# Reshaping a nanobody against an anti-sigma factor antagonist

The target was an anti-sigma factor antagonist from Chloroflexota, or possibly one domain of it.

Target sequence: MEIKTRSAGDVTIFELAGRFDNYSTPAIAEQLDRLVQVASPKIIVDLSGVTFVDSTGLATLVQGMKRSRQQSGDLLLCGLQRSVFMIFELTRLDKAFYIFVDEAHALQHFTA

Starting nanobody, numbered sequentially along the chain: QVQLQESGGGLVQAGGSLRLSCAASAAISNLDFVGWYRQAPGKERAAAAAAFINGTTIAADSVKGRFTISRDNAKNTVYLQMNSLKPEDTAVYYCAAELPSRPGYDYWGQGTQVTVSS

Modelled complex:
């Protein structure tokens, strides 16, 4: 899995591509750990290039979201393909995250 | 363009079984995944089960243990085996798929009615 990290003001955007599984999780988990140590982390994970997510990938996203909210921030998702969105629906995680069609809509959530 | 067609719906008594099929009109052999949604009267469409190209299957809690999804790559068909049917399983069932060559573009069938009588 490839990770591209960008900033938009105080928002950190992770653009992911490939498979989000136990082999690829450590790299993104390490970056999330650093971000959630600051006050009010604002994180967007762009999943538009992700074709599959396993239980390890889901757990990493859930942990990042929960830790961000504990610091008065959030972790938002965007760009979910049908295959990945259906995994979230079937595990009921679609109700736990704020999910947007793209990065622009997710950014508006932080600036609204 | 790829079109999906559901079949196998109908009327069945509670406790019965049905097998739904989802087949493409052409070239379905490359489908990355196939999922089944259902929409009961007066409710929003809900995910029921999915099969992924890597062999992983996932089912909603409401149907787990009763619904089984399988693929027949030779026939370009995905099946939903529905056992121990209940009146609350009454819905229009839709299949949905995504192609690797067009990520983010969904293909949907027209739906097939399943009615479970008491």
């Amino acid at each position: 899995m490839e990770i591209k990290t960008r900033s938009a003001g105080d928002v950190t955007i992770f653009e992911l591509a490939g498979r989000f599984d136990n082999y690829s999780t450590p790299a993104i988990a390490e970056q999330l750990d650093r971000l959630v140590q600051v006050a009010s982390p604002k994180i967007i994970v762009d999943l538009s290039g992700v074709t599959f997510v396993d239980s390890t990938g889901l757990a990493t996203l859930v942990q990042g979201m929960k830790r961000s909210r504990q610091q008065s921030g959030d972790l938002l998702l965007c760009g979910l393909q049908r295959s990945v969105f259906m995994i979230f629906e079937l595990t009921r995680l679609d109700k736990a995250f704020y999910i947007f069609v793209d990065e622009a809509h997710a950014l508006q959530h932080f600036t609204a | 363009q790829v079109q999906l067609q559901e079949s196998g719906g109908g009327l069945v008594q509670a406790g019965g079984s049905l097998r739904l099929s989802c087949a493409a009109s052409a070239a379905i052999s490359n489908l990355d995944f196939v999922g089944w949604y259902r929409q009961a009267p007066g409710k929003e469409r809900a995910a029921a089960a999915a099969a992924f190209i890597n062999g992983t299957t996932i089912a909603a809690d409401s149907v787990k243990g009763r619904f089984t999804i399988s693929r027949d790559n030779a026939k370009n068909t995905v099946y939903l085996q529905m056992n121990s049917l209940k009146p609350e399983d009454t819905a229009v069932y839709y299949c949905a798929a995504e192609l690797p060559s067009r990520p983010g573009y969904d293909y949907w069938g027209q739906g097939t009615q399943v009615t479970v009588s008491s």

All structures and outcomes here were computed, and none was confirmed by experiment.

## Around the target's R82, S83 and M86

The first mutant, A50L+D106E, gave a large predicted loss. In the starting binder, A50 in CDR2 touched target M86, and D106 in CDR3 formed a salt bridge with target R82. The mutant could not be placed reliably on the target. Since glutamate keeps the negative charge, crowding by the larger leucine was a plausible cause, though the changes were not separated.

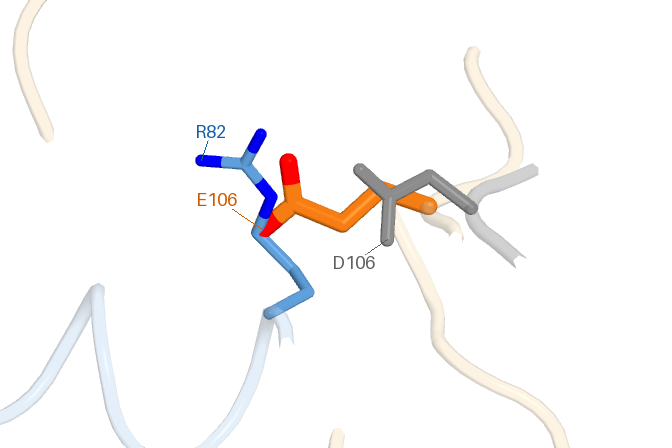
D106E overlaid on the earlier pose near target R82, with the old side chain gray, the new one orange and the target blue. Throughout, dashed lines are the polar contacts of just the one model drawn; the description keeps to bonds found in a majority of the models.

G35F+E98Y, also made from the starting design, ranked worse. In CDR1, G35 had only grazed target M86, whereas phenylalanine reached S83, M86, I87 and L90. In CDR3, tyrosine lay against target S83 without the hydrogen bonds E98 had made there. The pose shifted: binder D32 gained a salt bridge to target R19, but binder F33 left target R82 and M86, and binder Y37 lost its hydrogen bond to R82. The added packing apparently did not repay what was displaced.

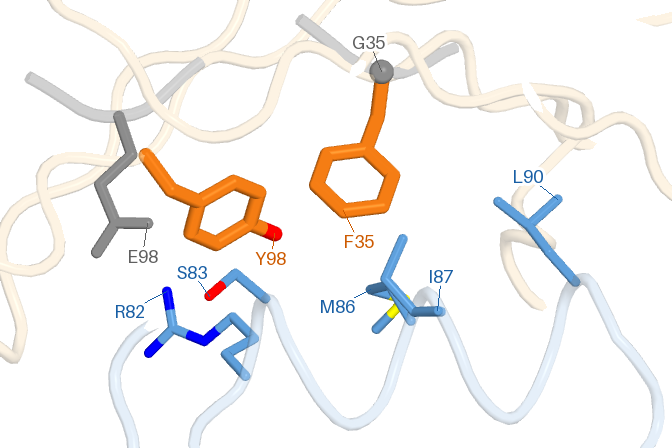
G35F+E98Y beside target R82, S83, M86, I87 and L90, with the old binder overlaid on the new pose.

F33N+D106N was predicted to bind far worse. The F33 ring in CDR1 had covered target R82, S83 and M86, while D106 paired with that same arginine. Asparagines removed both a broad nonpolar surface and a charge, and either loss might explain why no dependable pose emerged.

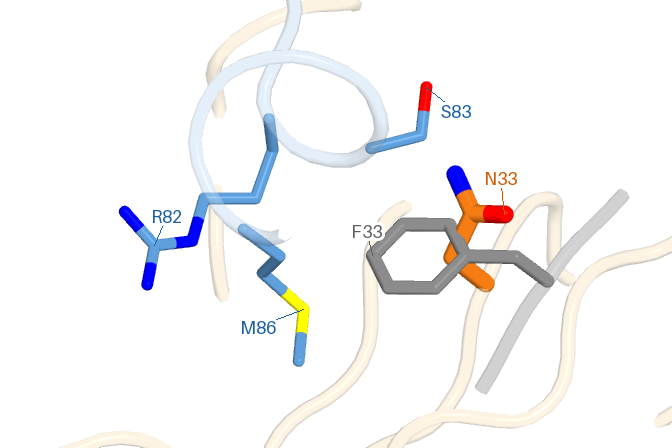
F33N next to target R82, S83 and M86.

With F52Y+E98N, the modelled interaction got stronger, and this mutant replaced the start as the running best. Binder Y52 in CDR2 kept the ring's contacts with the target's F52, S83 and I87 and added a hydrogen bond to the S83 backbone. N98 bonded to target Q81, where E98 had bonded to S83. Adding a polar contact without giving up packing probably suited the site, but either change could have driven the gain.

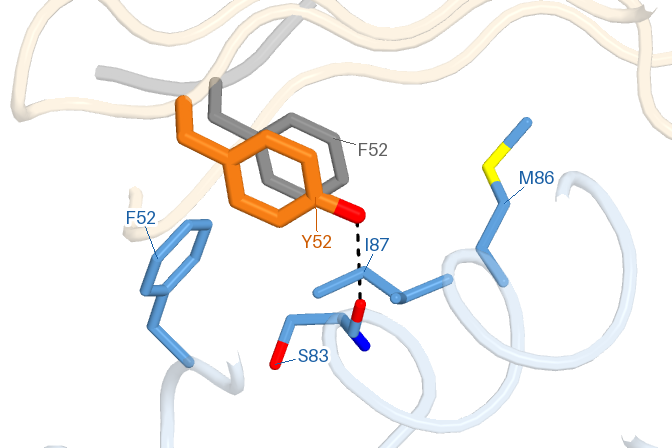
The binder's F52Y among target F52, S83, M86 and I87.

On that new background, I58V+D106L had a strongly negative predicted effect. I58 in CDR2 had rested on target I87 and L90, and valine offers that nonpolar patch one carbon less. Leucine at 106 cannot form a salt bridge with target R82. Both might have mattered, but the mutant's position was too uncertain to tell.

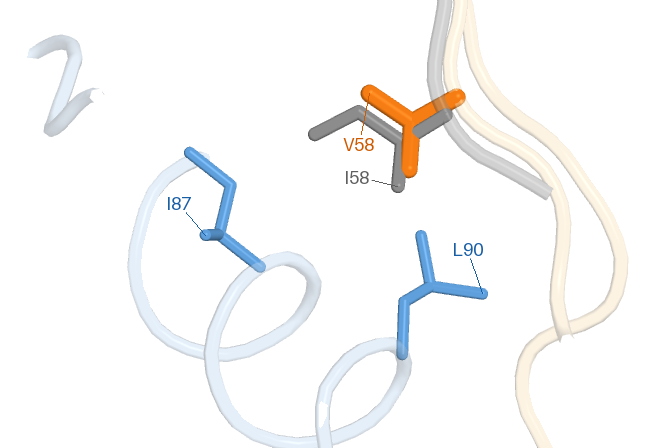
I58V superimposed on the earlier pose, with target I87 and L90.

F33D+D106E ranked far worse than the running best. Position 106 stayed acidic, but the ring against target R82, S83 and M86 became a short, charged side chain. No convincing complex was found. Burying a carboxylate beside methionine is generally costly, which made F33D the likelier culprit.

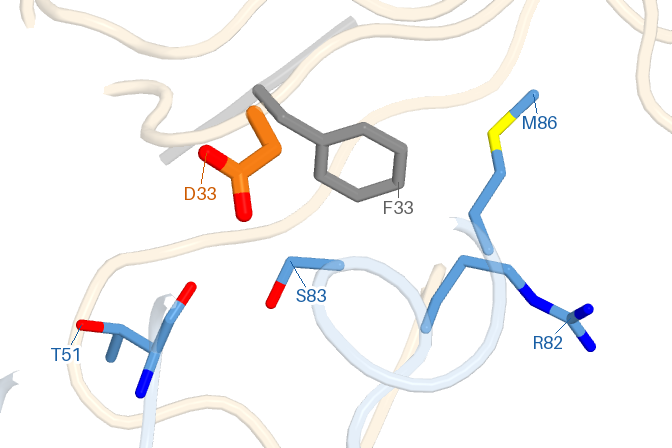
F33D placed on the earlier pose beside target T51, R82, S83 and M86.

A large predicted loss followed from G35S+Y52E. Serine added a polar group close to target M86, and glutamate replaced the ring that had lain against target F52 and I87. The mutant had no trustworthy pose, possibly because both changes brought polar chemistry to a mostly hydrophobic surface.

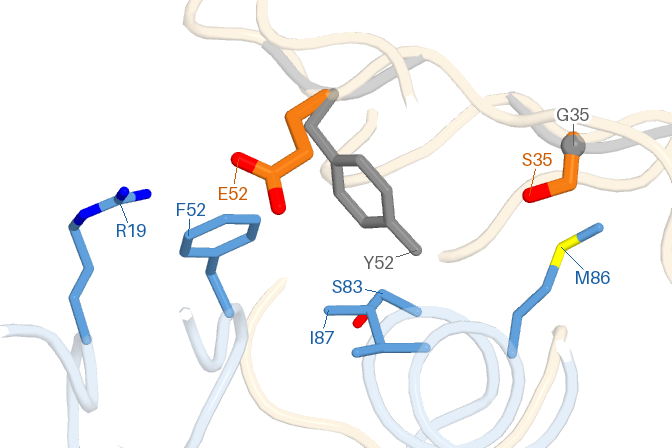
G35S+Y52E on the earlier pose, with target R19, F52, S83, M86 and I87.

## CDR3 beside the target's Q81 and R82

G35W+P103Y made the modelled interaction much weaker. G35 had sat at the edge of target M86, and P103 in CDR3 had leaned on target Q81. The large rings may not have fitted, or replacing glycine and proline may have altered the backbone. Without a reliable placement, the contacts could not settle it.

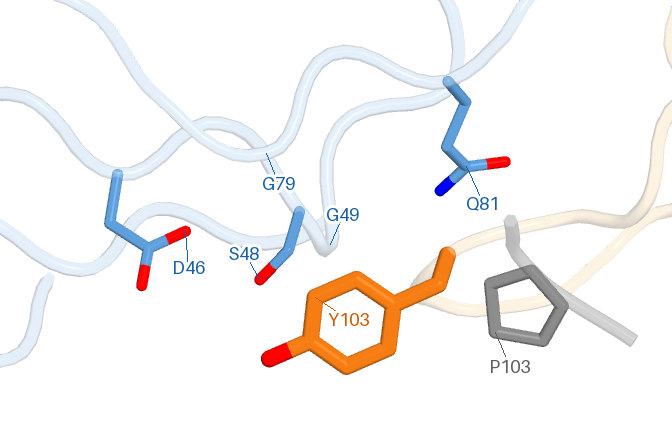
P103Y overlaid on the earlier pose near target D46, S48, G49, G79 and Q81.

S101G left the ranking about the same and was not kept. This CDR3 serine had made no consistent contact, while glycine formed a backbone hydrogen bond to target Q81. Binder N98 also met target R82, and binder P103 reached target S48 and G79. The extra contacts brought no clear benefit, perhaps because a more flexible loop offset them.

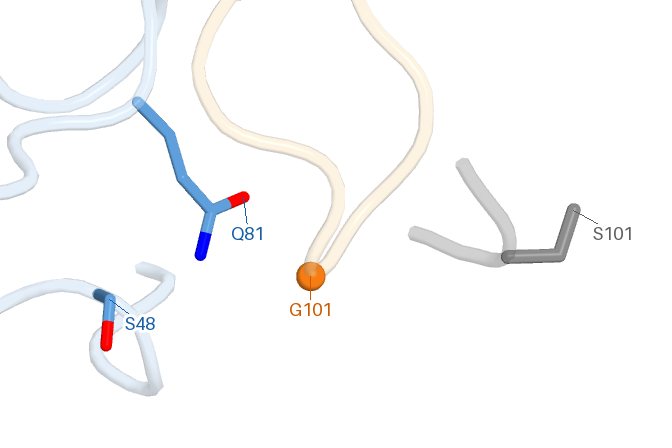
S101G near target S48 and Q81, with the old binder superimposed on the new pose.

The mutant D32Q+D106Y was predicted to bind worse. In CDR1, D32 had rested against target T51, but glutamine only brushed T51 and S83. Y106 still touched target R82, exchanging the salt bridge for a hydrogen bond to its backbone. The binder's P103 and G104 gained backbone hydrogen bonds with R82, while framework Y37 lost its hold on it. Neutral contacts seemed a poor substitute for the charge pair, although D32Q may have contributed.

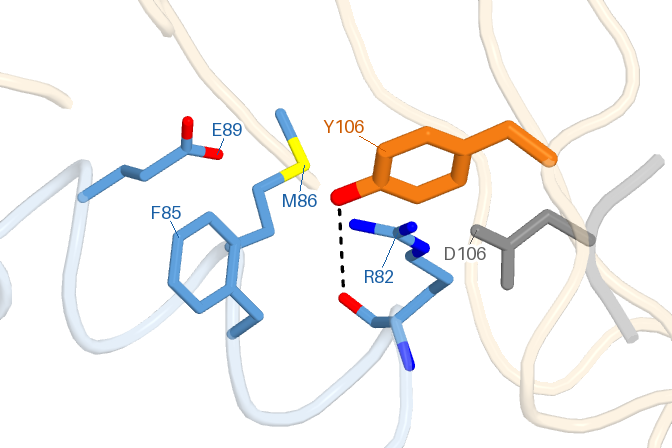
D106Y with target R82, F85, M86 and E89.

## CDR1 and CDR2 along the target helix and nearby loops

F33L, on its own, ranked far worse. Leucine is hydrophobic like the phenylalanine that had covered target R82, S83 and M86, yet the mutant found no settled position. Hydrophobicity alone was evidently insufficient here, and the branched side chain may have had the wrong shape or reach.

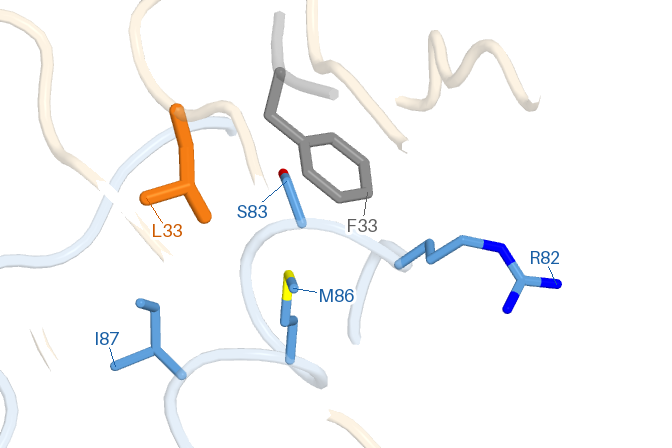
F33L beside target R82, S83, M86 and I87.

For A50L+Y52D, the predicted effect was strongly negative. The pair put extra bulk where alanine had met target M86, and a small acid where tyrosine had met target F52, S83 and I87. No credible pose resulted. This echoed the earlier mutants containing A50L or Y52E, though again neither position was tested alone.

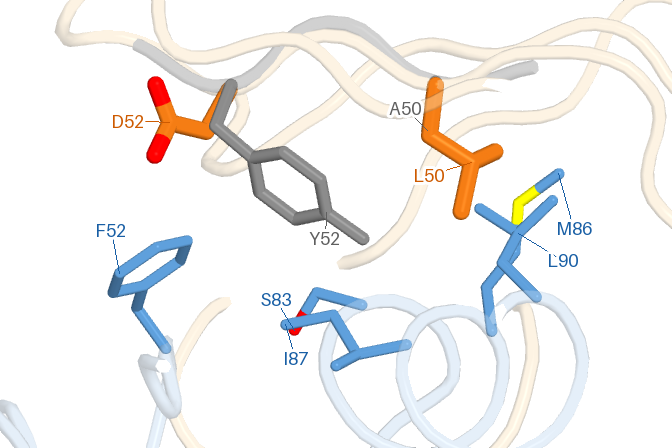
A50L+Y52D set on the earlier pose, with target F52, S83, M86, I87 and L90.

D32E gave a predicted gain and joined F52Y+E98N in the running best. Glutamate kept the contact with target T51, touched S83 and formed a salt bridge with R19. The charge was unchanged, so the benefit probably came from reach: one more methylene let the acid meet the arginine.

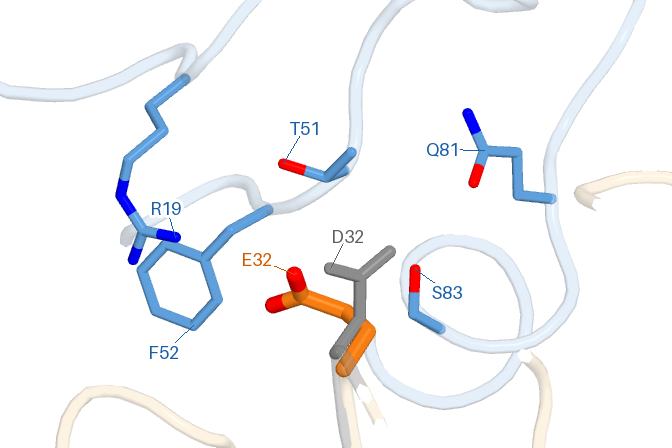
D32E among target R19, T51, F52, Q81 and S83.

Added to that design, F33M+D106E ranked better, and both changes were carried forward. M33 lay against target R82, S83 and M86 as the ring had, and E106 preserved the salt bridge to R82. Elsewhere, framework D61 gained a salt bridge with target R92, binder N98 bonded to the target's R82 backbone, and binder P103 left target Q81.

Long, unbranched methionine may have adapted to this surface in a way leucine could not, but the credit cannot be divided between the changes. The result also suggested that the earlier losses involving D106E owed more to its partners, A50L and F33D.

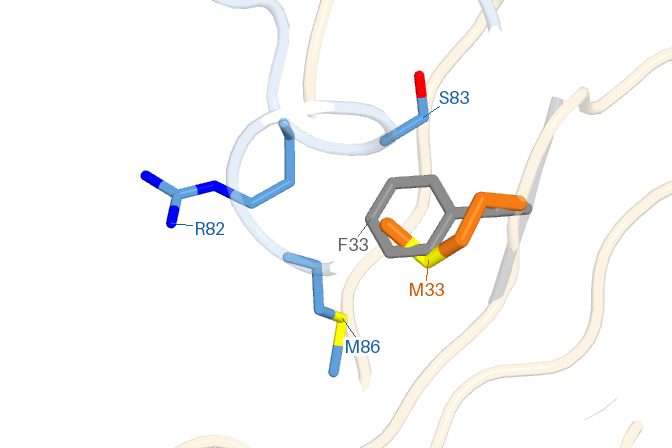
F33M against target R82, S83 and M86.

## The middle of CDR3

R102S+G104R weakened the modelled interaction. Binder R102 had lain against target A17 and G49, whereas serine only skimmed Q81. G104 had been in light contact with target Q81, and the arginine replacing it found no lasting partner. The binder also lost the links from D61 to target R92, N98 to target Q81 and P100 to target T51. Net charge was preserved, so the arginine's placement or the loop's shape probably mattered more.

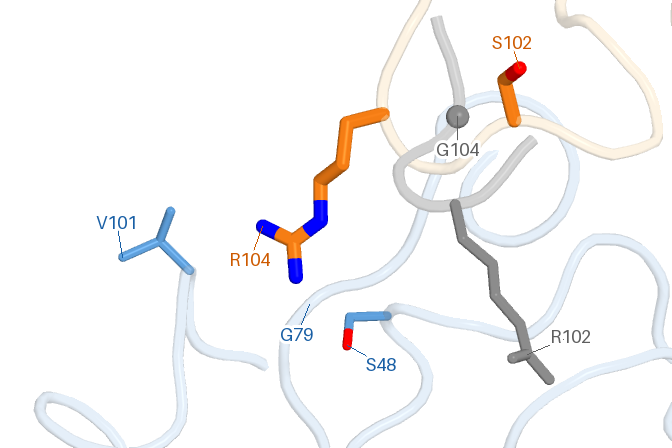
R102S+G104R near target S48, G79 and V101, with the old binder overlaid on the new pose.

Y52I+G104T was predicted to bind much worse than the running best. Isoleucine lacks both the flat ring that met target F52 and I87 and a hydroxyl to bond with the S83 backbone. Threonine may also have restricted CDR3 near target Q81. Neither explanation could be checked, because the mutant's placement was uncertain.

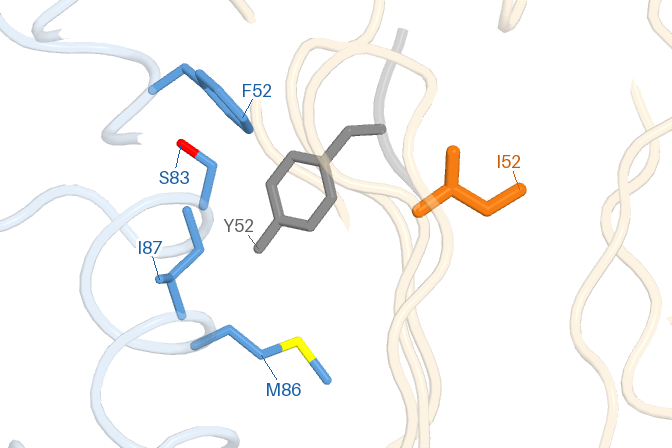
Y52I on the earlier pose beside target F52, S83, M86 and I87.

The predicted effect of Y105T was about neutral, and the running best stayed in place. Neither residue made a persistent contact with the target. Binder S101 lost a backbone hydrogen bond to target Q81 and binder R102 lost touch with target G49, apparently at little cost.

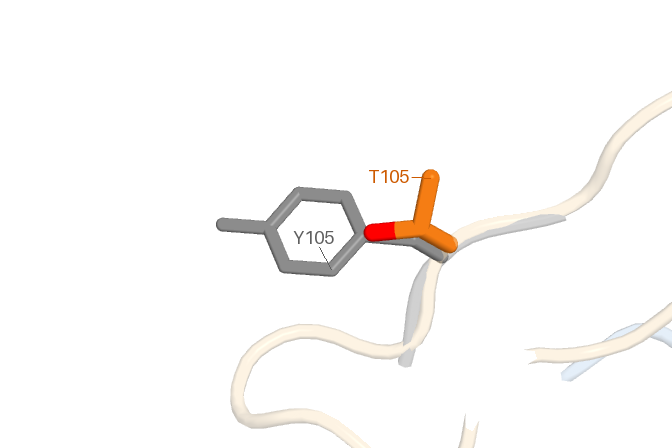
Y105T, with no target residue near enough to be drawn.

## The interface as a whole

The best design overall carried D32E+F33M+F52Y+E98N+D106E. It ranked far better than the start, and its interface was predicted with confidence.

Final sequence: QVQLQESGGGLVQAGGSLRLSCAASAAISNLEMVGWYRQAPGKERAAAAAAYINGTTIAADSVKGRFTISRDNAKNTVYLQMNSLKPEDTAVYYCAANLPSRPGYEYWGQGTQVTVSS

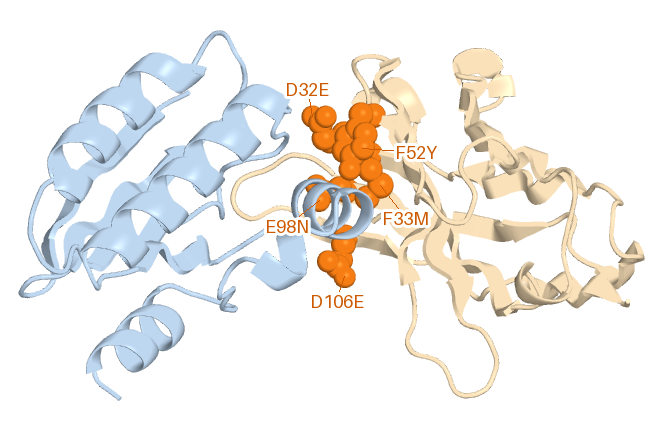
The final complex, with the target pale blue, the binder pale orange and the side chains that differ from the start as orange spheres.

The predictions favored a closely fitted, largely nonpolar surface over the target helix from R82 to L90. At binder position 33, that meant methionine or phenylalanine. At 52 it meant an aromatic ring, with tyrosine also bonding to the target's S83 backbone. Small G35, A47 and A50, together with I58, lined the rest of this patch, while framework Y37 hydrogen-bonded to target R82 and E89.

Around that core, they favored acids able to reach the target's arginines: binder E32 for R19, aspartate or glutamate at 106 for R82, and D61 for R92. Of these, only D32E was shown to give a predicted gain by itself. In CDR3, N98 supplied hydrogen bonds along target Q81 to S83, and R102 rested on target A17 and G49. Positions 101 and 105 tolerated the smaller residues tried.

The clearest thing to avoid, by these predictions, was leucine at binder position 33. Evidence from paired changes also argued against short polar residues at 33, nonaromatic residues at 52, added bulk at 35 or 50, loss of the acid at 106, and moving the arginine from 102 to 104. Extra contacts alone did not ensure a better ranking, and the favored mutants were those that kept the packing on the helix while adding polar links around it.